Side-chain changes at a nanobody interface with transferrin-binding protein B

The target is a beta-barrel domain of transferrin-binding protein B from Neisseria, a surface protein that helps the bacterium take iron from host transferrin. The chosen site poses a mixed chemical problem. Greasy side chains on neighbouring strands offer a surface to cover, but acidic, basic and hydroxyl-bearing residues surround them, and each polar group that is buried needs a partner. The binder is a nanobody, which meets this surface with three loops (CDR1, CDR2 and CDR3) and part of its framework.

Target sequence: MVSKNFSHNTAKYTAPSGNMNTSVTVDGRTIDLSKANEAFRFKEEIAAAEGNISTRQTLLSGRKYSHVRFGGQGMGVVDANYRPTHYHDTFAIGNITPLNGADAMPTSGKATYIGDAVVGTAGVLLSSQSKFNVDFGAKTIKGYIDTAYEIPLSGKIVGASFSGDQDGVTMKGNFFGPKAAELGGVFSAEHRNSSYQGAFGAKKQ

Starting binder sequence: QVQLVESGGALVQPGGSLRLSCAASGFTLLYGFVRWYRQAPGKEREWVAGMIVIDGSTSYEDSVKGRFTISRDDARNTVYLQMNSLKPEDTAVYYCNVKDGDNYWGQGTQVTVSS

Predicted starting complex, target first:
């Protein structure tokens, strides 16, 4: 299970805690996941200023995904000098595919995964789609996040996990559910003067 | 509820310029991914350019880099495609696409580059 957060102009990978049906904690901040179970996609916004938080947006995968919950929250924050800043917390958690038994990770063959994504920039979360081609024999995963242009993702599989670092784009993720039924993860990308942090999830076709 | 209207397509000579517009209603473009596609007769629709509107980040297909520029007017909820140094191979119907978890398409506007 993985998360990615952006704060103080720095992005880092963290280990989230929680449960896909109740809540997730990313870098000490907790996101309620309980209402996402009732919708295909869940969005919640907090309107203007409450304490030092000027805005908050939560965008989560819903009941379309049986084994993974992914998404994030974007927050606008005013510091002690009344200067605006922002955070993105993104995550992918769920029931990781086992390595042994009837439901274990495939060890050969290829599969296409089609799904969704959440992309964080400037304290705002944007909805997108994802697509991946997985080669379980070669232990490779390649795909993209479909924004205004494709953000390519490329990596290698170790056990039920994957990671990649290519051309300024990094990702970390897992396979979820029986026989890698779903996948999900988080990514970070740099483009010109913009920095993106996001989450993705996809279902085997 | 979301509507996209392209305009600005015309007949123009090689080397000429055009500016296409994509005006949106029912959705604030600032929170979207805007893409321009084109489709020439007998060909597949192809991606030309895109903008992540909130931060202004853009990307262009190789054959149009340096000639085409996306810009925005947030007050008019409109995105533009400025097309310069037009060539006959740029002849196509141009489509605006907006992505906000779902895909929305305009009706298209015809650009013809011919002497």
């Amino acid at each position: 299970m993985v998360s990615k957060n952006f704060s103080h102009n720095t992005a880092k990978y963290t280990a989230p805690s929680g449960n896909m049906n109740t809540s997730v904690t990313v870098d000490g901040r907790t996101i309620d996941l309980s209402k996402a179970n009732e919708a295909f996609r869940f969005k919640e916004e907090i309107a203007a200023a409450e304490g030092n938080i000027s805005t908050r947006q939560t965008l989560l995968s819903g009941r379309k995904y049986s084994h993974v919950r992914f998404g994030g929250q974007g927050m606008g924050v005013v510091d002690a000098n009344y200067r605006p800043t922002h955070y993105h917390d993104t995550f992918a958690i769920g029931n990781i595919t086992p390595l042994n038994g009837a439901d274990a990770m495939p060890t050969s063959g290829k599969a296409t995964y089609i799904g969704d994504a959440v992309v964080g920039t400037a304290g705002v979360l944007l909805s997108s789609q994802s697509k991946f081609n997985v080669d379980f024999g070669a232990k490779t995963i390649k795909g993209y996040i479909d924004t205004a242009y494709e953000i390519p993702l490329s990596g290698k599989i170790v056990g039920a996990s994957f990671s990649g670092d290519q051309d300024g784009v990094t990702m970390k993720g897992n396979f979820f559910g029986p026989k890698a039924a779903e996948l999900g993860g988080v990514f970070s990308a740099e483009h010109r003067n913009s920095s993106y942090q996001g989450a993705f999830g996809a279902k085997k076709q | 509820q979301v509507q996209l209207v392209e305009s600005g397509g015309a007949l123009v000579q090689p080397g000429g310029s055009l500016r296409l517009s994509c005006a949106a209603s029912g959705f604030t473009l600032l929170y979207g991914f805007v893409r321009w596609y084109r489709q020439a007769p007998g060909k597949e629709r192809e991606w030309v350019a895109g903008m992540i509107v909130i931060d202004g980040s853009t990307s262009y297909e190789d054959s149009v880099k340096g000639r085409f520029t996306i810009s925005r007017d947030d007050a008019r909820n409109t995105v533009y495609l400025q097309m310069n140094s037009l060539k006959p191979e740029d002849t196509a119907v141009y489509y605006c696409n907006v992505k906000d978890g779902d895909n929305y398409w305009g009706q298209g506007t015809q650009v013809t580059v011919s002497s």

Residues are numbered sequentially along each chain. Complex structures and binding outcomes alike are computed, the outcomes being judged from the modelled interfaces; nothing here is measured. Every change is made in the binder, and each variant is compared with the parent, meaning the best design so far.

Following Phe33→Lys in CDR1, this binder is predicted to bind the target much less tightly, so the starting design remains the parent. Phe33 packs on the target's Val119, Leu126, Ser128, Thr147 and Ala148. The model places Lys33 too uncertainly for its contacts to be read. A plausible reason is that a charged chain poorly replaces an aromatic ring on this largely greasy surface.

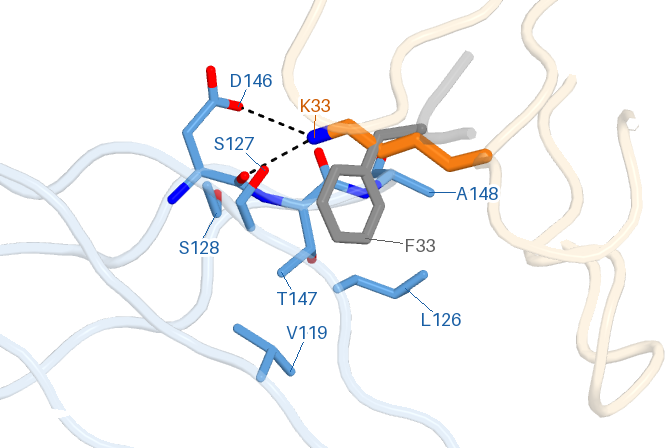
Close-up of Phe33→Lys, with the old side chain in gray, the new one in orange and target residues including Val119, Leu126 and Ala148 in blue. Dashes in these pictures mark polar contacts in a single prediction; the text follows the consensus of the predictions, so the two can differ.

After Leu29→Gly, Tyr31→Arg and Gly32→Leu, all in CDR1, the binder is predicted to hold on to the target more tightly than the parent does, and it becomes the new parent. Tyr31 packs on the target's Val124, whereas Arg31 packs on Gln57 and Leu126. Leu32 only grazes Leu126, and position 29 has no steady contact before or after. Elsewhere, the binder's Ile54 now packs on Val124 and its Asp102 forms a salt bridge with the target's Arg41, while Asp55 loses a hydrogen bond to Ser194. The changes arrive together, so none can be credited alone.

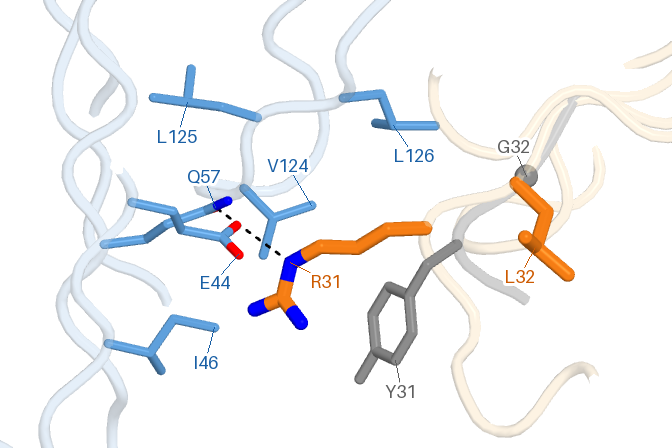
Close-up of Tyr31→Arg and Gly32→Leu, with target residues including Gln57, Val124 and Leu126.

If Ser57→Asn is introduced into the binder's CDR2, binding to the target is predicted to improve, and the change is kept in the parent. Ser57 hydrogen-bonds to the target's Tyr196. Asn57 keeps that bond and adds others, to Ser194 and to the backbone of His191. The longer amide side chain probably suits this polar patch because it can satisfy more partners.

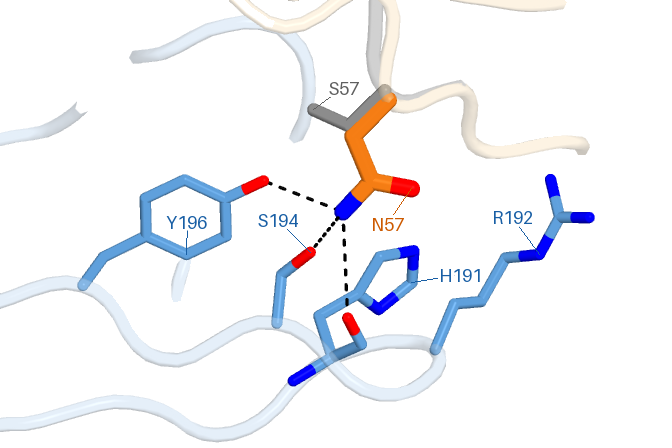
Close-up of Ser57→Asn, with the target's His191, Arg192, Ser194 and Tyr196.

Following Asn103→Phe in CDR3, this binder is predicted to bind the target far less tightly, and the parent keeps Asn103. Both side chains make only slight contact with the target's Gln129 and Asp146. The binder's Asn57 also loses its hydrogen bond to Ser194, although other CDR2 contacts appear. A large greasy ring beside polar and acidic neighbours is a likely mismatch.

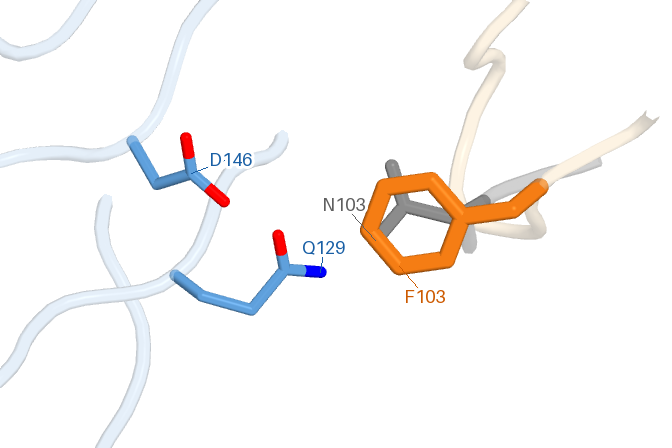
Close-up of Asn103→Phe, with the target's Gln129 and Asp146.

After Asp55→Phe in CDR2, the binder is predicted to hold on to the target much more loosely than the parent does, so Asp55 stays. Asp55 hydrogen-bonds to the target's Thr121 and Tyr196; Phe55 instead packs on Thr121, Ala122 and Val124. The new packing apparently does not repay the lost polar contacts. The binder's Phe33 also loses its packing on Val119.

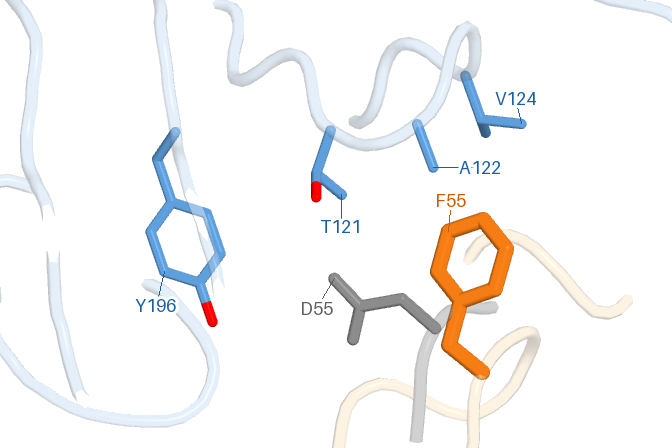
Close-up of Asp55→Phe, with the target's Thr121, Ala122, Val124 and Tyr196.

If Arg31→Tyr is introduced into the binder's CDR1, binding to the target is predicted to weaken, and the parent is unchanged. In this parent, Arg31 forms a salt bridge with the target's Glu44 and packs on Gln57 and Val124. Tyr31 packs on Val124 and Leu126 but has no charge to pair with Glu44, which may explain the loss. This variant tests position 31 by itself, and there the prediction favors arginine over the original tyrosine.

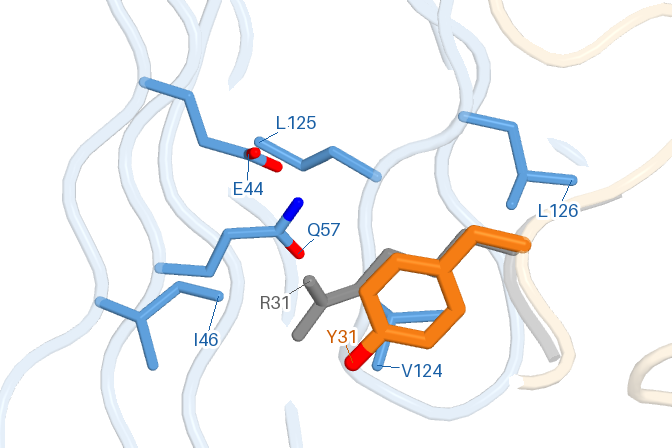
Close-up of Arg31→Tyr, with target residues including Glu44, Gln57, Val124 and Leu126.

Following Ile52→Thr in CDR2, this binder is predicted to bind the target more tightly, and Thr52 enters the parent. Ile52 packs on the target's Tyr196, while Thr52 hydrogen-bonds to the same residue. The smaller side chain may simply fit better here; the contacts do not show how much the new bond itself contributes.

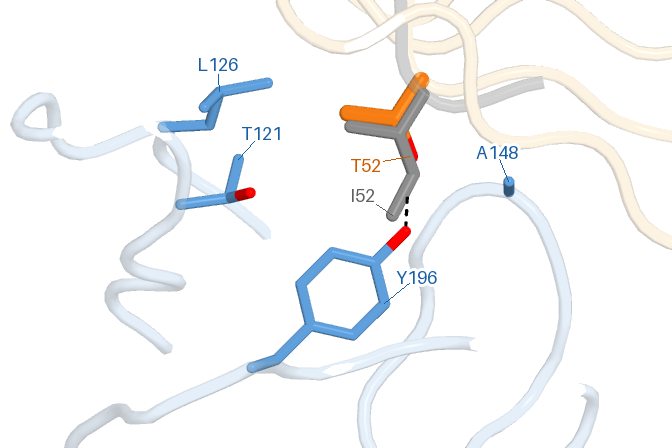
Close-up of Ile52→Thr, with the target's Thr121, Leu126, Ala148 and Tyr196.

After Arg31→Met in CDR1, the binder is predicted to hold on to the target far more loosely than the parent does, and Arg31 is retained. The salt bridge to the target's Glu44 disappears, and Met31 finds no steady contact. Elsewhere, the binder's Asp102 loses its salt bridge with Arg41, while its Asp62 gains one with Arg192. Methionine is long but uncharged, so the lost charge is a reasonable suspect.

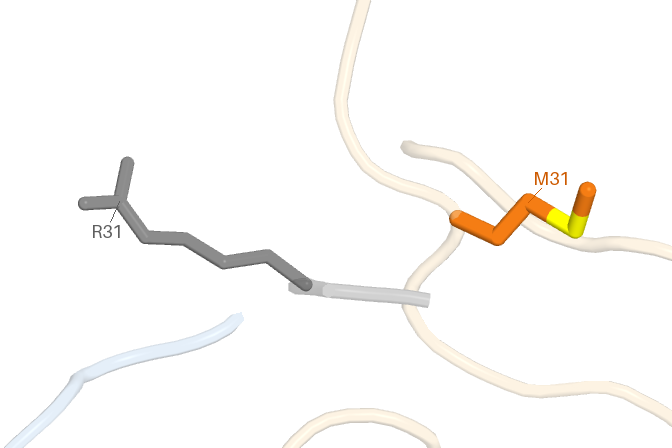
Close-up of Arg31→Met, with the old binder laid onto the new pose and no target residue close enough to be drawn.

If Arg31→Gly is introduced into the binder's CDR1, binding to the target is predicted to weaken greatly, and the parent stands. Glycine has no side chain to reach the target's Glu44, and no steady contact replaces the salt bridge. The binder's Leu32 now packs on Leu126 and its Asp62 pairs with Arg192, but these gains do not appear to compensate.

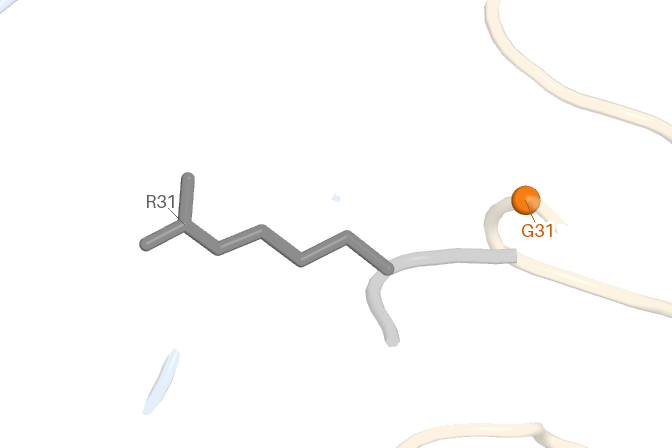
Close-up of Arg31→Gly, with the old binder laid onto the new pose and no target residue close enough to be drawn.

Following Thr52→Val in CDR2, this binder is predicted to bind the target about as tightly as the parent, which keeps Thr52. Thr52 hydrogen-bonds to the target's Tyr196, and Val52 packs on it instead. The two side chains are similar in size, and the result suggests that the hydrogen bond is not essential at this position.

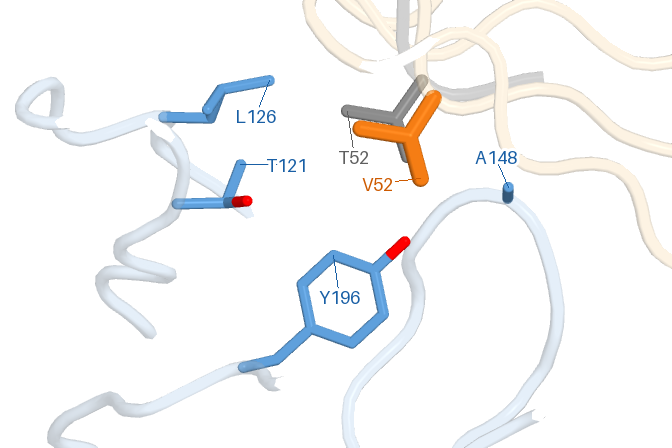
Close-up of Thr52→Val, with the target's Thr121, Leu126, Ala148 and Tyr196.

After Ile54→Tyr in CDR2, the binder is predicted to hold on to the target about as tightly as the parent does, and Ile54 is kept. Ile54 packs on the target's Val124; Tyr54 packs on Val124 and Ala122, and the binder's Arg31 gains a hydrogen bond to Gln57. Either side chain seems able to cover this greasy spot, and the extra contacts bring no predicted advantage.

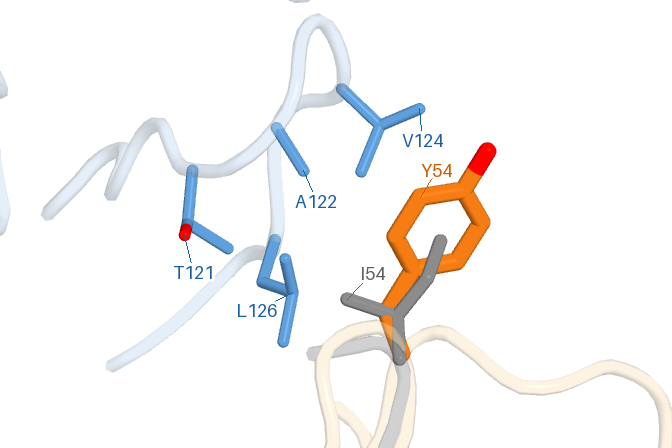
Close-up of Ile54→Tyr, with the target's Thr121, Ala122, Val124 and Leu126.

If Asn103→Asp is introduced into the binder's CDR3, binding to the target is predicted to improve, and Asp103 joins the parent. Asn103 has no steady contact in this parent, and Asp103 lies near the target's Asp146, whose like charge should be unfavourable. Elsewhere, the binder's Asn57 bonds to the backbone of His191 and Ser59 bonds to His191, while Tyr60 loses a backbone bond to Arg192. The local contacts do not explain the gain.

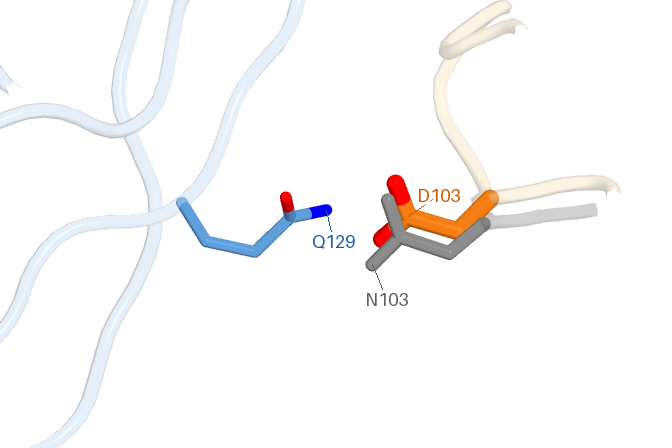
Close-up of Asn103→Asp, with the target's Gln129.

Following Gly101→Asn in CDR3, this binder is predicted to bind the target less tightly, and the parent keeps Gly101. The backbone at position 101 still hydrogen-bonds to the target's Arg41 and Gln129, and the Asn101 side chain adds bonds to Arg41 and Ser127. However, the binder's Trp47 loses packing on Ala148, Lys99 loses packing on Ser128, and Asn57 loses its bond to the His191 backbone. The added side chain may disturb these neighbours.

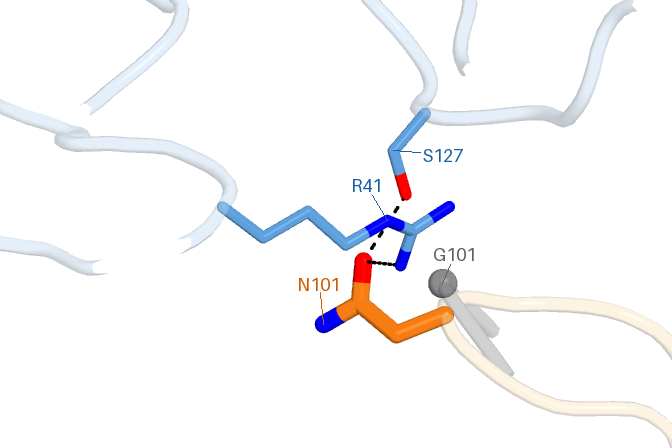
Close-up of Gly101→Asn, with the target's Arg41 and Ser127.

After Leu32→Asn in CDR1 together with Gly50→Val and Ser59→Thr in CDR2, the binder is predicted to hold on to the target far more loosely than the parent does, so all three are dropped. In the parent, Leu32 and Gly50 touch the target only lightly, at Leu126 and Ala148, while Ser59 packs on Tyr149 and hydrogen-bonds to His191. The new side chains are placed too uncertainly to interpret, and the damage cannot be assigned to any one of them.

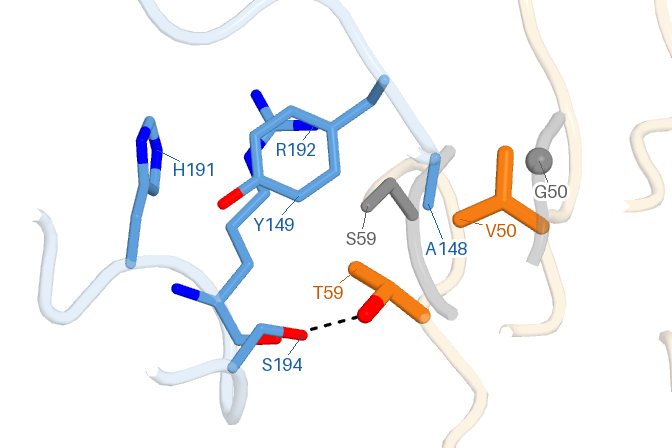
Close-up of Ser59→Thr and Gly50→Val, with target residues including Ala148, Tyr149 and His191.

If Phe33→Tyr is introduced into the binder's CDR1, binding to the target is predicted to stay about the same, and Phe33 remains in the parent. Both rings pack on the target's Leu126, Thr147 and Ala148; only the contact with Val119 is lost. Keeping a large aromatic ring probably preserves most of what matters here.

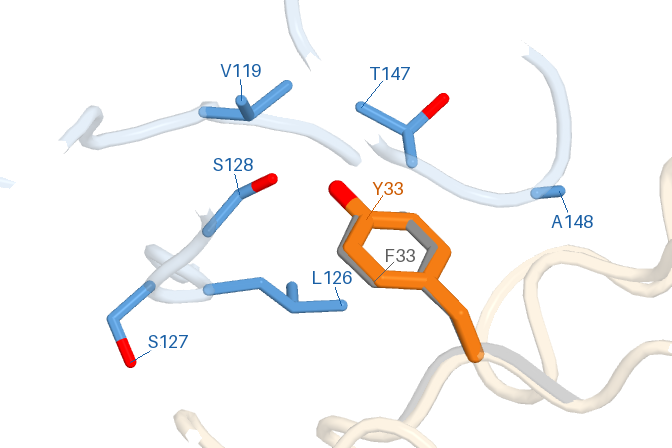
Close-up of Phe33→Tyr, with target residues including Val119, Leu126, Thr147 and Ala148.

Following Arg31→Asn in CDR1, Asp55→Glu in CDR2 and Gly101→Pro in CDR3, this binder is predicted to bind the target far less tightly, and the parent is unchanged. Asn31 still packs on the target's Val124 and bonds to the Leu125 backbone, but loses Gln57. Glu55 keeps the bond to Thr121 and loses the one to Ser194. Pro101 packs on Arg41, Ser127 and Ser128 in place of glycine's backbone bonds to Arg41 and Gln129. The three effects cannot be separated.

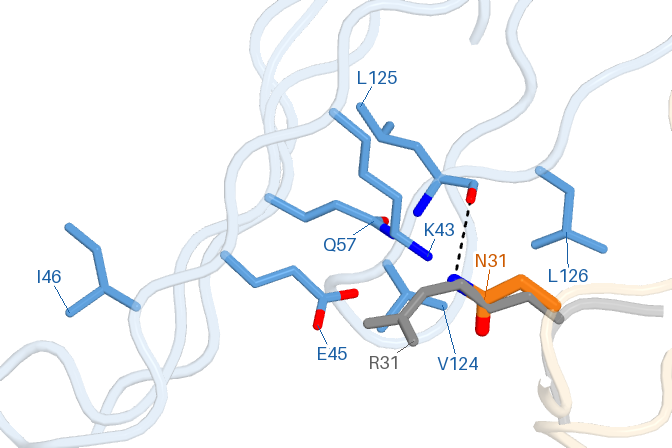
Close-up of Arg31→Asn, with target residues including Gln57, Val124 and Leu125.

After Phe33→His in CDR1, the binder is predicted to hold on to the target much more loosely than the parent does, and Phe33 stays. His33 still packs on the target's Leu126, Thr147 and Ala148, and it gains a hydrogen bond to the Ala148 backbone. It loses Val119, but so does the well-tolerated tyrosine. The smaller, more polar ring may be less at home on this greasy surface.

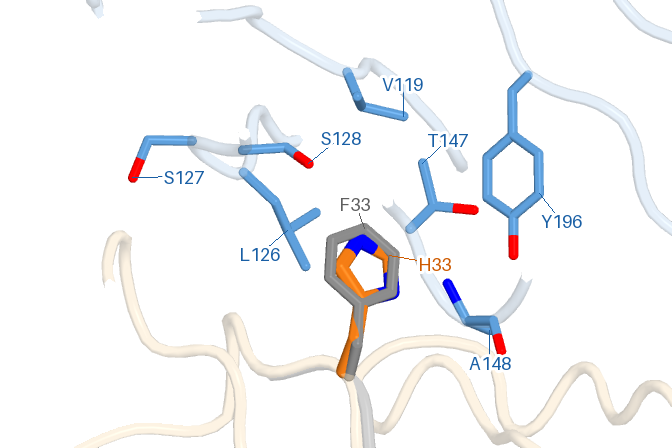
Close-up of Phe33→His, with target residues including Val119, Leu126, Thr147 and Ala148.

If Lys99→Ser is introduced into the binder's CDR3, binding to the target is predicted to weaken, and Lys99 is kept. Lys99 forms a salt bridge with the target's Asp146, hydrogen-bonds to Gln129 and packs on Ser128. Ser99 reaches none of them steadily. Losing the positive charge opposite Asp146 is a likely cause, even though the binder's Arg35 gains a bond to the Asp146 backbone.

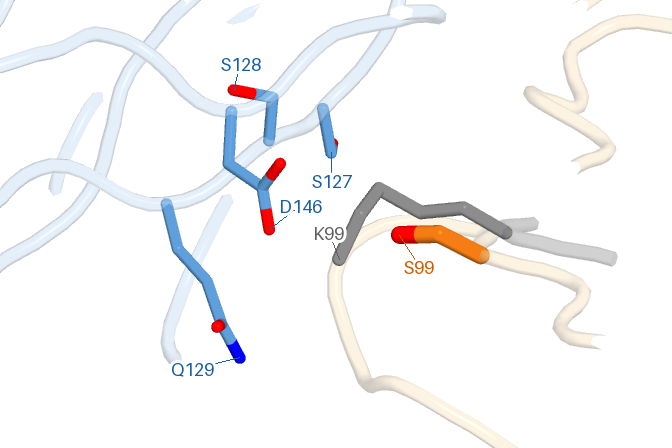
Close-up of Lys99→Ser, with the target's Ser127, Ser128, Gln129 and Asp146.

The overall best is the parent that gained Asp103, with Gly29, Arg31, Leu32, Thr52 and Asn57 also differing from the start. It is predicted to bind far better than the starting design.

Final binder sequence: QVQLVESGGALVQPGGSLRLSCAASGFTGLRLFVRWYRQAPGKEREWVAGMTVIDGNTSYEDSVKGRFTISRDDARNTVYLQMNSLKPEDTAVYYCNVKDGDDYWGQGTQVTVSS

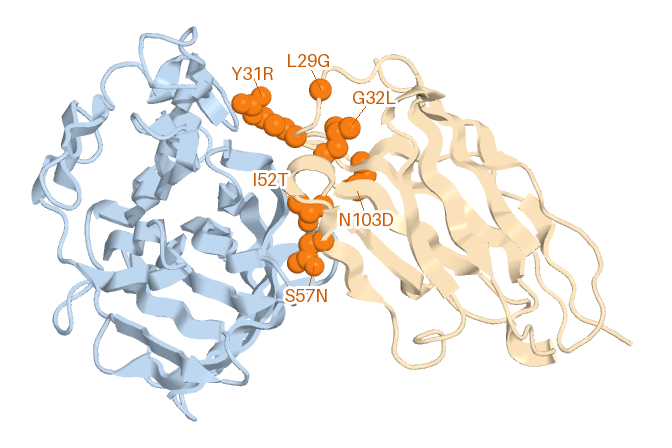
The whole final complex, with the target in pale blue, the binder in pale orange and the side chains that differ from the start as orange spheres.

Taken together, the predictions favor a binder that covers the greasy strands while answering the charges around them. Position 33 wants a large aromatic ring, phenylalanine or tyrosine, against Leu126 and Ala148; lysine and histidine are poor choices. Position 31 favors arginine, near Glu44, Gln57 and Val124, over tyrosine, methionine or glycine, although the salt bridge to Glu44 is not listed in the final model. Lysine at 99 suits Asp146 and Gln129.

In CDR2, asparagine at 57 serves the polar group formed by His191, Ser194 and Tyr196. Position 52 favors threonine over isoleucine and tolerates valine, while position 54 accepts isoleucine or tyrosine. Aspartate at 55 is worth keeping for its hydrogen bonds, since phenylalanine is strongly disfavored; glutamate appears only in a failed combination, so its own effect is unknown.

In CDR3, glycine at 101 is preferred to asparagine, and proline there remains unresolved. Position 103 favors aspartate, for reasons the contacts leave open, and a bulky greasy side chain there is best avoided. The separate contributions of positions 29, 32, 50 and 59 are also unresolved. New contacts alone are no guarantee: several variants gain them and are still predicted to bind less well.